# Substitution by substitution: a nanobody against a bacterial immunity protein

The target is a bacterial Immunity protein 63 domain-containing protein, possibly just one domain of it.

Target sequence: MPDFTRDEILLRACKALVYNFANQVEEGRDVVHTRTFNYFLHPEDRYVYYGASVSVTDETKNHPEHAVPCAVLINECFRLLKEDKLSHDQIAHLLKKHWKIVRITKEESKKLDFELGYKSKMPDGWSFEEGDTFERFKLGKSS

Starting nanobody, numbered sequentially rather than by an antibody scheme: DVQLQASGGGSVQAGGSLRLSCVASQNNYVALEDGWYRQVPGSQRERVALIEDGKPEYAGSVEGRFTISRDNAKNSIYLQMNNLKPEDSAVYYCRAEFMSEYWGQGTQVTVSS

The two are predicted to dock like this:
């Protein structure tokens, strides 16, 4: 049986997701539940876990946080497929770049959600094609 | 509690080398910015070197002589200090920041002429 690395499995999953989204665009559909990522590549943490905030310890309550919210990942993939300017392979690599989970503290999660308002969006001016995957967290830095 | 343990300081003659280490207590941590700062008594802590998005930046006074690096497997950042000068004498502090910042306790570097 051929062995695939974690990175190869992730890229193959991204390509398959983009292919599925492309079929949906052809069928006139563009609605996908955010849970799709975890069901499609299970367990999701095994493949997209990037690490834990320096604030997380063994005794700290923590939360898995997508660096780019899943709704944004979905919407941007569909946008790019409808624009038809990038190849499916290019879109899959962008998805792979941004599909990351970081474990953060409950305090950090609350800051993102309530103080900054980035629970389900990226900061203004951010772009999927060129933006920093971790931009939401950078705006949360204490200074 | 998150702990950053700085080590590797010591006394050395001008022209010598030292390597500082900073080890985090938390395994596999992610920081948006890691770095080394230094402080001489009576002065403000000044930035020496940092890593942001894998890209190092250096204070002009140390560029070409110091190299910052990170080893994710060991939860460590390092500062290789070459061609040391007496003006490099200070307490060196490591810093790691995600949304909150954490500082090491400091390690003394003393460079004699």
């Amino acid at each position: 049986m051929p062995d695939f690395t974690r990175d190869e499995i992730l890229l193959r999953a991204c390509k398959a997701l983009v292919y599925n989204f492309a079929n949906q665009v052809e069928e006139g559909r563009d609605v996908v539940h955010t849970r799709t990522f975890n069901y499609f590549l299970h367990p999701e943490d095994r493949y997209v876990y990037y690490g834990a905030s320096v604030s997380v310890t063994d005794e700290t309550k923590n939360h898995p946080e997508h660096a780019v919210p899943c709704a944004v990942l979905i919407n941007e993939c569909f946008r790019l497929l409808k624009e038809d300017k990038l190849s499916h392979d290019q879109i899959a690599h962008l998805l792979k770049k941004h599909w990351k989970i970081v474990r953060i503290t409950k305090e950090e999660s609350k800051k993102l959600d309530f103080e900054l308002g980035y629970k389900s969006k990226m900061p203004d001016g951010w772009s999927f094609e060129e933006g920093d995957t971790f931009e939401r967290f950078k705006l949360g830095k204490s200074s | 509690d998150v702990q950053l343990q700085a080590s590797g300081g010591g006394s050395v003659q001008a022209g010598g080398s030292l390597r500082l280490s900073c080890v985090a207590s938390q395994n596999n941590y992610v920081a948006l910015e890691d770095g080394w700062y230094r402080q001489v008594p009576g002065s403000q802590r000044e930035r020496v070197a940092l890593i942001e998005d894998g890209k190092p930046e250096y204070a002009g006074s140390v560029e070409g002589r110091f190299t910052i690096s990170r080893d994710n497997a060991k939860n460590s950042i390092y500062l290789q200090m070459n061609n040391l000068k007496p003006e490099d004498s200070a307490v060196y502090y490591c810093r790691a920041e995600f949304m909150s910042e954490y500082w090491g306790q400091g390690t003394q570097v003393t460079v004699s002429s």

All structures and binding effects described here come from computation, not from measurement.

## Mutant 1: N28R + E33D

If N28R + E33D is applied to the binder, predicted binding goes down. In CDR1, N28 forms a backbone hydrogen bond with target A52, and E33 makes a salt bridge with target K141. The mutant cannot be placed reliably on the target, so it is unclear whether the bulky arginine or the shorter acid is responsible. The starting design remains the incumbent, the best so far and the base for the next mutant.

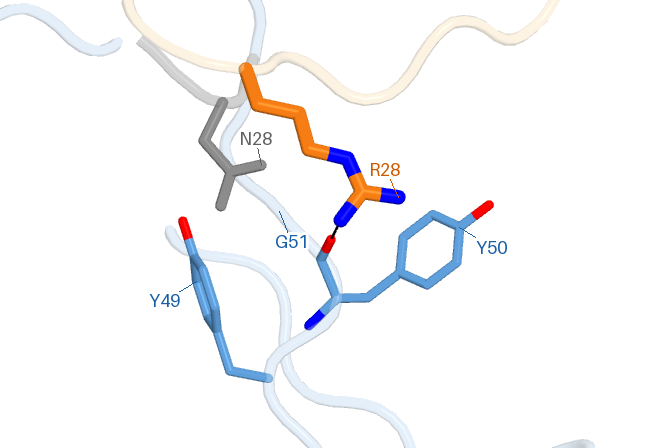
N28R beside target Y49, Y50 and G51, with the old side chain gray, the new one orange and target residues blue. Each close-up shows one of several predicted models, with close polar atoms joined by dashes; only those that persist from model to model count as bonds in the text.

## Mutant 2: Y102N

The binder is changed by Y102N, and what follows is a predicted enhancement of binding. In CDR3, tyrosine lies against target V54 and S55 and hydrogen-bonds to S55. Asparagine gives up that packing but keeps the bond, while binder A96 comes into contact with target V54. A smaller polar side chain may let CDR3 settle closer to this target loop. Y102N is carried forward.

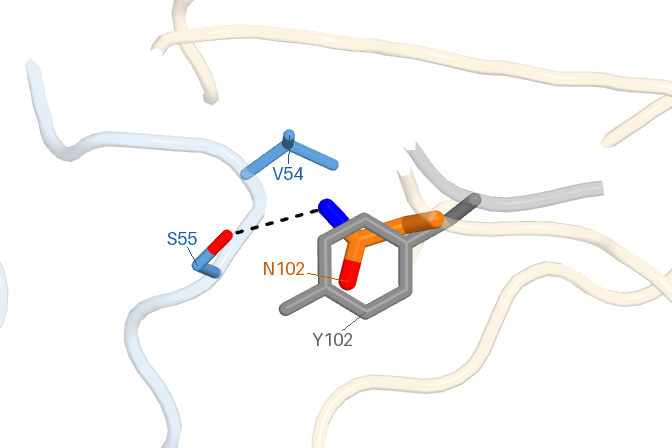
Y102N with target V54 and S55.

## Mutant 3: N102H

Modelled against the target, N102H shows essentially no change in affinity. Histidine preserves the hydrogen bond to target S55 and adds some packing against that serine. The extra contact brings no evident benefit, which suggests that either modestly sized polar side chain serves here. The incumbent keeps N102.

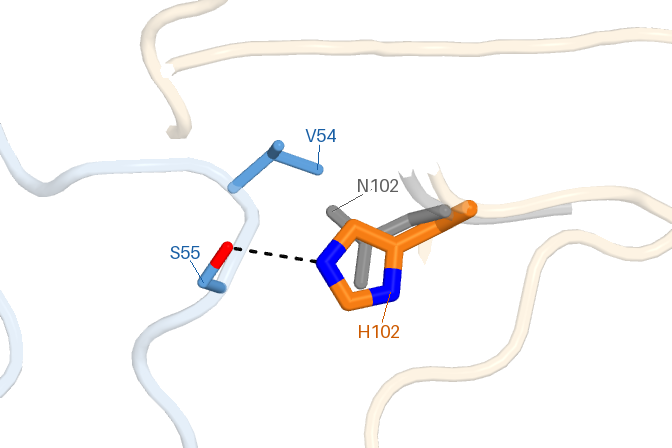
N102H next to target V54 and S55.

## Mutant 4: Q26N + N102H

Were the binder to take on Q26N + N102H, the expected result would be about the same binding. In the incumbent's CDR1, Q26 rests against target A52, whereas the shorter asparagine hydrogen-bonds to the backbone of target V56. H102 again touches and bonds to target S55. Position 26 appears to exchange one contact for another of similar worth, and neither substitution is kept.

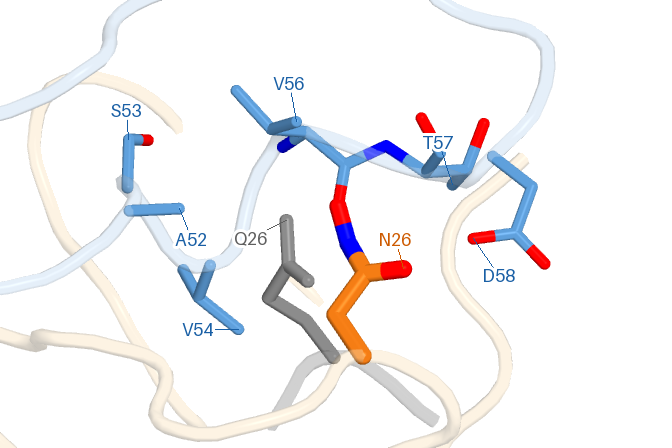
Q26N along target A52, S53, V54 and V56.

## Mutant 5: Q26N

A quick look at Q26N alone: it seems binding-neutral in the prediction. Glutamine's contact with target A52 gives way to hydrogen bonds from asparagine to the backbone of target S53 and V56. New hydrogen bonds need not be a net gain, because polar groups must give up bonds to water to form them. The incumbent stands.

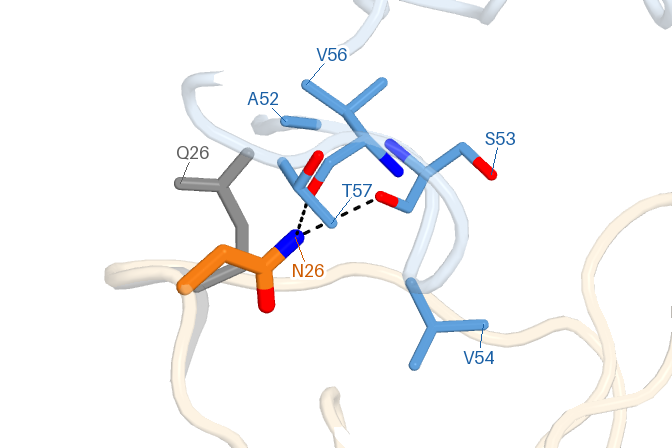
Q26N with target A52, S53, V54, V56 and T57.

## Mutant 6: Q26N + L32F

If Q26N + L32F is applied, computed binding goes up. N26 bonds to the target backbone just as it does alone. Further along CDR1, leucine contacts target F137, K138 and K141, while phenylalanine contacts F134, F137 and K138. Binder F98 also gains packing against target E108.

Since Q26N is neutral by itself, L32F is the likely source of the gain, plausibly because its ring reaches both target phenylalanines. Both substitutions enter the incumbent.

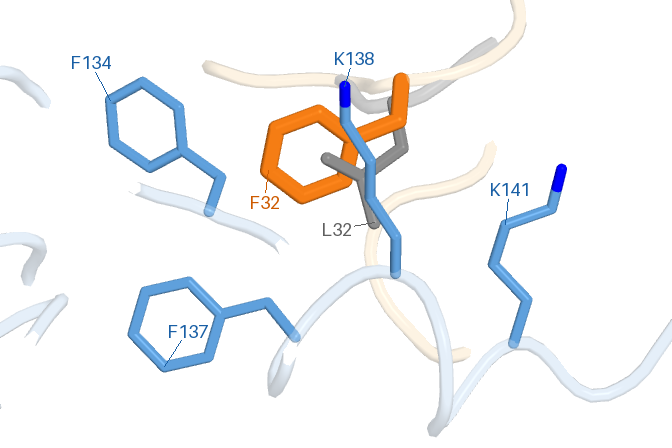
L32F among target F134, F137, K138 and K141.

## Mutant 7: F98S + N102G

The binder is changed by F98S + N102G, and the predicted consequence is severely impaired binding. In CDR3, F98 nestles among target S53, V102, I104, E108 and F137, while binder N102 bonds to target S55. No dependable bound structure emerges for the mutant. Serine probably cannot fill that largely hydrophobic site, and glycine has no side chain to offer the target, but the two effects cannot be separated. Both substitutions are dropped.

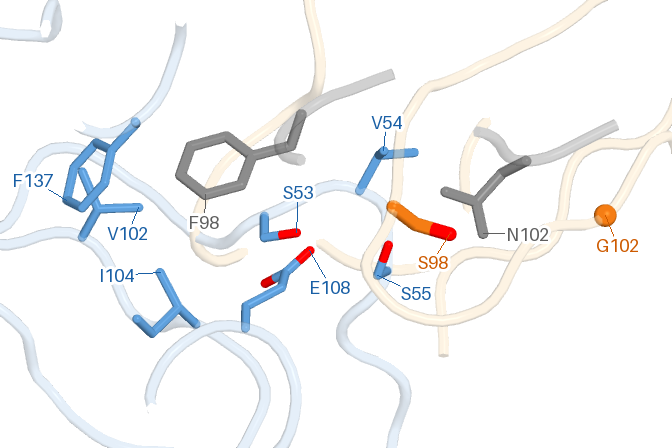
F98S + N102G laid onto the earlier design's pose, with target S53, S55, V102, I104, E108 and F137.

## Mutant 8: E33N + A96P

Modelled against the target, E33N + A96P shows a large loss in affinity. In the incumbent, E33 pairs with target K141, and A96 in CDR3 touches target V54. Asparagine removes the charge, while proline restricts the backbone and removes its amide hydrogen, which might distort the base of CDR3. With the mutant's position on the target uncertain, this remains conjecture. The incumbent is unchanged.

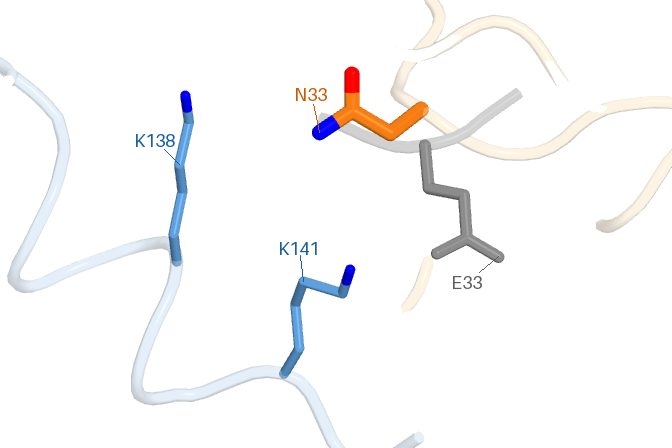
E33N superimposed on the earlier design's pose, near target K138 and K141.

## Mutant 9: Y29L

Were the binder to take on Y29L, the predicted result would be weaker binding. This CDR1 position touches target V54 with either side chain. The differences lie elsewhere: binder N26 loses its hydrogen bond to the backbone of target S53, and binder E97 loses its bonds to target S143. Tyrosine may help hold the binder in a shape or orientation that supports those contacts. Y29 stays.

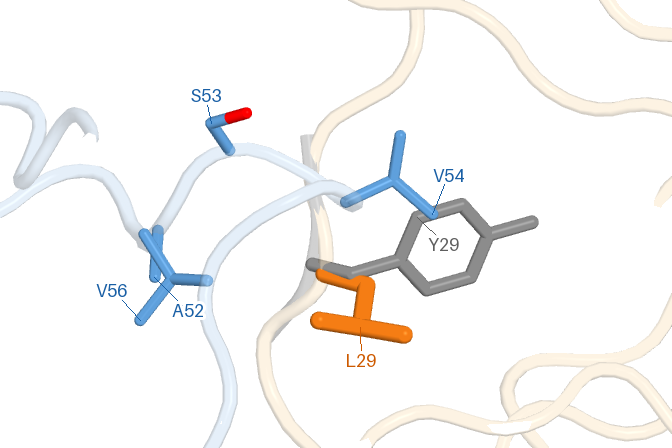
Y29L beside target A52, S53, V54 and V56.

## Mutant 10: F32W

A quick pass on F32W suggests little change in predicted binding. Tryptophan retains the contacts with target F134, F137 and K138 and extends to K141, but binder M99 loses its backbone hydrogen bond with target S142. The patch seems to accept either aromatic side chain, with the added contact perhaps offset by the lost bond. The incumbent keeps F32.

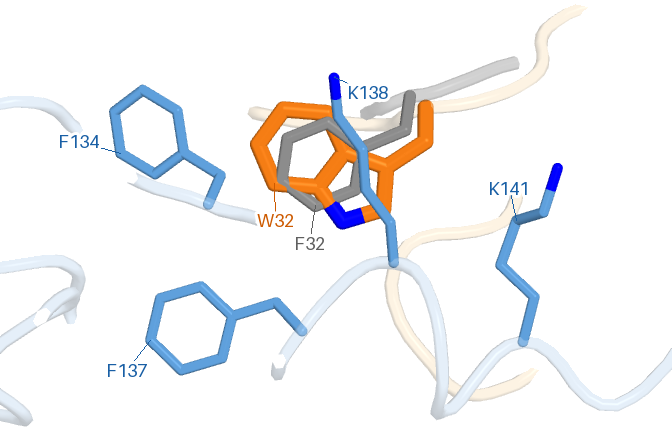
F32W against target F134, F137, K138 and K141.

## Mutant 11: E97D + S100T

If E97D + S100T is applied to CDR3, binding is expected to fall. E97 leans on target K141 and hydrogen-bonds to S142 and S143 at the end of the target chain. Aspartate still reaches target K141 and S142 but no longer bonds to S143, and binder M99 loses its backbone bond with S142. Position 100 only grazes target S55, E108 and S142 as either serine or threonine. The shortened acid is a plausible cause, though it is not tested alone. Neither substitution is retained.

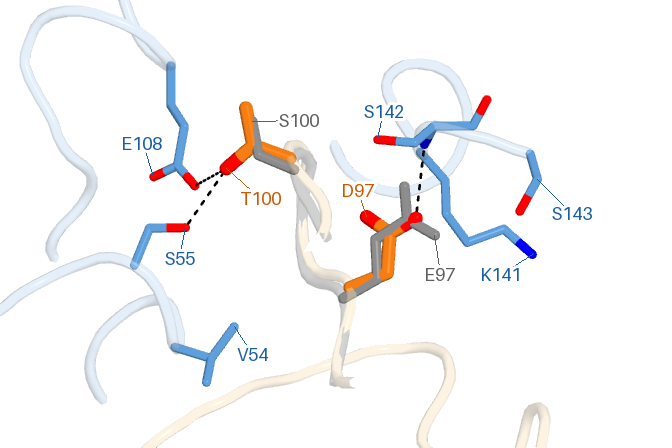
E97D + S100T with target S55, E108, K141, S142 and S143.

## Mutant 12: Y29V + F98T

The binder is changed by Y29V + F98T, and what follows is a steep drop in computed binding. Y29 normally meets target V54, and F98 occupies the site around target V102, I104 and F137. Both rings become small, branched side chains, and the model finds no convincing way to seat the mutant. Lost aromatic packing is a reasonable explanation, although each position's share is unknown. The incumbent holds.

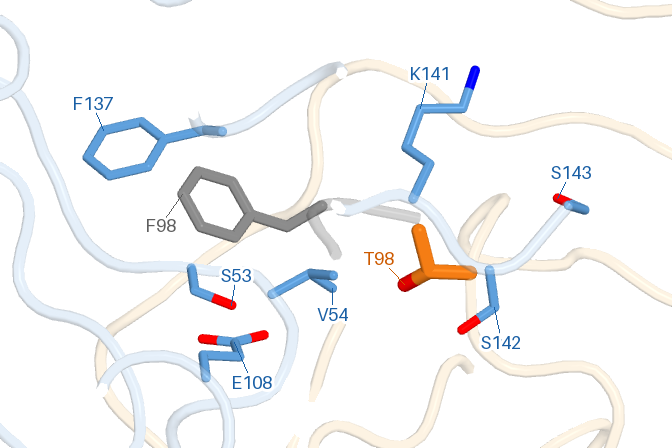
F98T overlaid on the earlier design's pose, near target S53, V54, E108 and F137.

## Mutant 13: F32L + S100T

Set against the target, F32L + S100T gives a predicted loss in affinity. Returning to leucine trades contact with target F134 for K141, and binder F98 loses its packing against target E108. T100 now hydrogen-bonds to target S55 and E108, yet the pair still falls short. The changes around position 32 mirror those in mutant 6, supporting the case for an aromatic residue there. F32 and S100 remain.

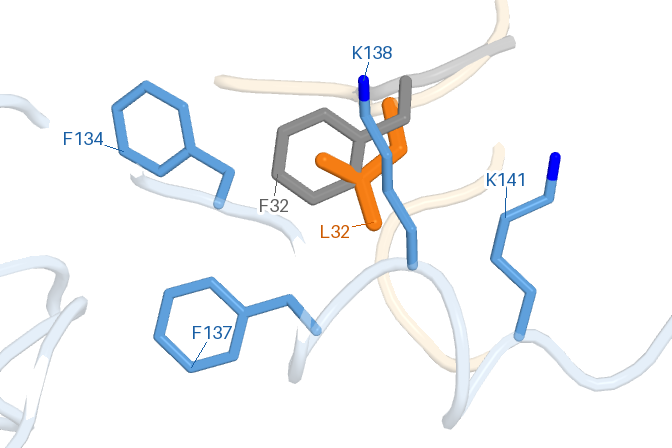
F32L facing target F134, F137, K138 and K141.

## Mutant 14: N26F + E97Y

Were the binder to take on N26F + E97Y, modelled binding would weaken. F26 lies against target A52 and V56 but cannot make asparagine's hydrogen bonds to the backbone of S53 and V56. Y97 touches and bonds to target G140, replacing glutamate's contacts with K141 through S143. Binder M99 loses contact with target G140, and its backbone bond moves from S142 to F137. Together, the rings apparently fail to repay the polar contacts they displace, and both are set aside.

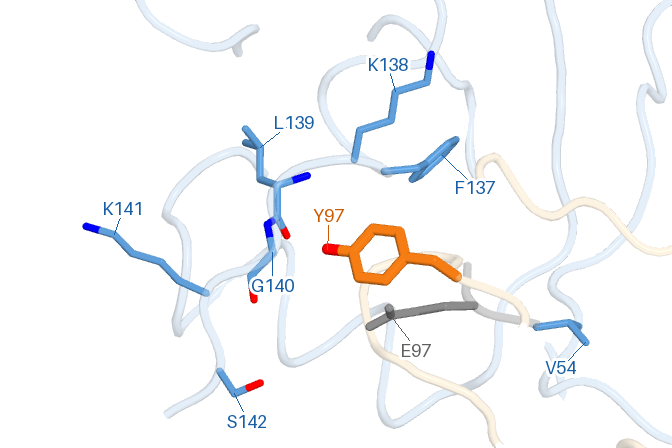
E97Y along the target stretch from F137 to S142.

## Mutant 15: F98R + S100G

A quick check of F98R + S100G: it is predicted to hurt binding badly. Arginine puts a charge where F98 meets the hydrophobic target residues V102, I104 and F137. S100 hardly engages the target, but glycine could make CDR3 more flexible. The mutant has no trustworthy bound arrangement in which to examine either idea. The incumbent is retained.

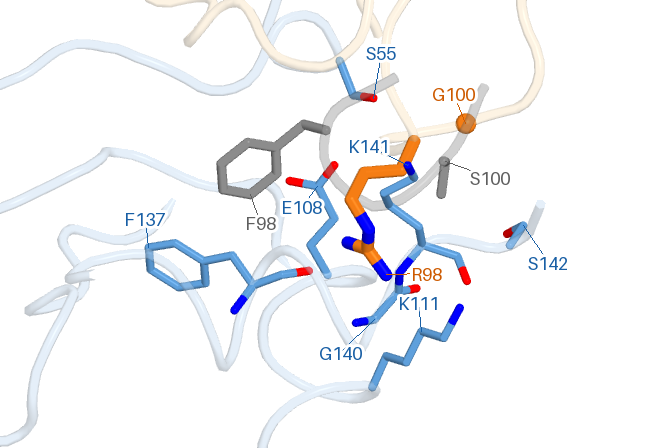
F98R + S100G placed on the earlier design's pose, with target S55, E108, K111 and F137.

## Mutant 16: E33G + A96M

If E33G + A96M is applied, predicted binding rises. Glycine gives up the salt bridge to target K141 and makes no lasting contact, while methionine touches target V54 as alanine does. Binder V30 gains contact with target V102, and binder M99 gains a backbone bond with target F137. In CDR2, E52 switches its salt bridge from target K141 to K138, and D53 loses its own to K138. Framework residue Q3 parts from target T57.

A flexible glycine and a longer hydrophobic side chain may together let the binder reseat itself, but neither can be credited alone. Both join the incumbent.

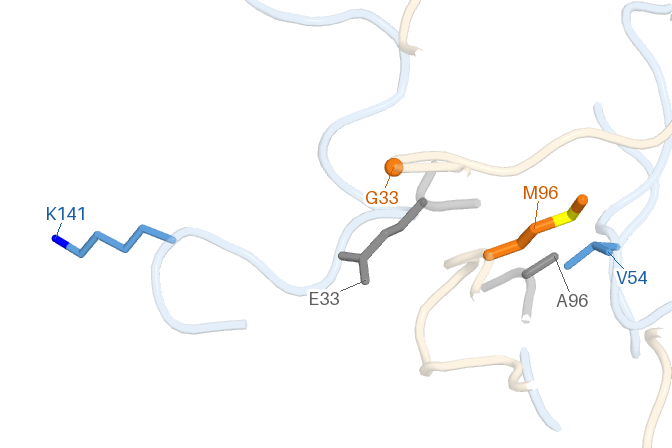
E33G + A96M with target V54 and K141.

## Mutant 17: Y29I + V30F

Modelled against the target, Y29I + V30F shows a large loss in affinity. I29 still touches target V54. F30 keeps valine's backbone bonds with target A52 and V54 and its packing against Y50 and V102, but exchanges packing on G51 and A52 for F134. As with Y29L, binder N26 loses its bond to target S53. The larger residue at 30 may fit poorly against the target strand, though the contacts do not fully explain so large a drop. Neither substitution is kept.

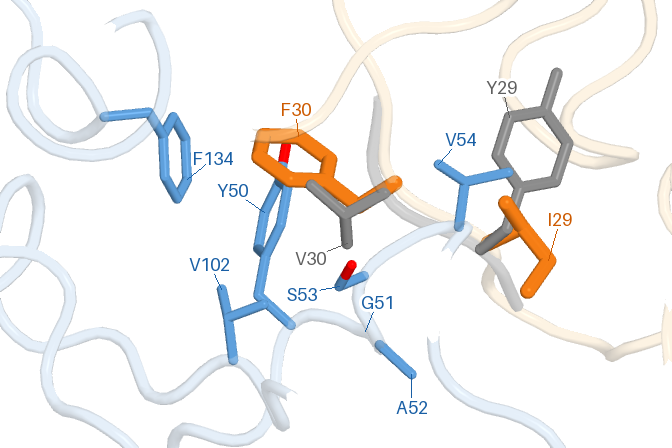
Y29I + V30F beside target Y50, G51, A52, V54, V102 and F134.

## The resulting design and what the target asks for

The best design overall is mutant 16, which carries Q26N + L32F + E33G + A96M + Y102N relative to the start. It is predicted to bind far better than the starting nanobody, and its interface is modelled with confidence.

Final sequence: DVQLQASGGGSVQAGGSLRLSCVASNNNYVAFGDGWYRQVPGSQRERVALIEDGKPEYAGSVEGRFTISRDNAKNSIYLQMNNLKPEDSAVYYCRMEFMSENWGQGTQVTVSS

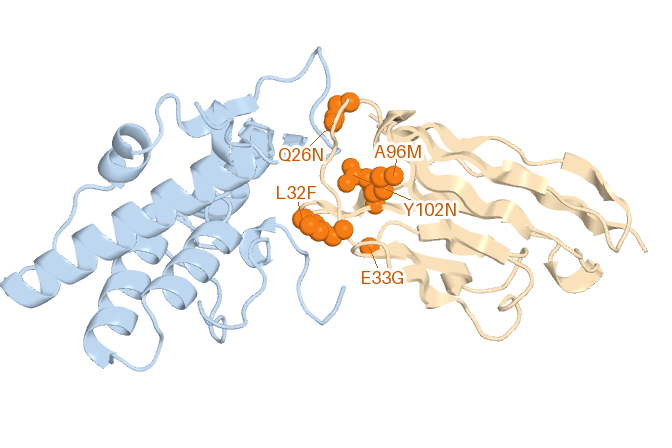
The whole final complex, with the target pale blue, the binder pale orange and side chains that differ from the start as orange spheres.

The predictions favor a CDR1 that runs along the target strand and loop from Y50 to V56. Binder N28 and V30 pair backbone to backbone with this stretch, and Y29 rests on target V54. Binder position 26 accepts either glutamine or asparagine. Position 32 does best with an aromatic side chain, phenylalanine or tryptophan, that reaches target F134 and F137.

In CDR3, the favored design keeps F98 against target V102, I104 and F137, M99 against target E108, K111 and L112, and the long polar side chain of E97 near the target's tail. Binder position 102 prefers asparagine or histidine to tyrosine beside target S55. G33 and M96 are favored as a pair, accompanied by a salt bridge from binder E52 to target K138.

The predictions argue against replacing binder Y29 with an aliphatic residue. On the less direct evidence of paired substitutions, they also discourage small polar or charged residues at 98, proline at 96, a bulky ring at 30, aspartate at 97, rings at both 26 and 97, and N28R + E33D. An added contact is no guarantee of better predicted binding, so each should be weighed against what shifts elsewhere in the interface.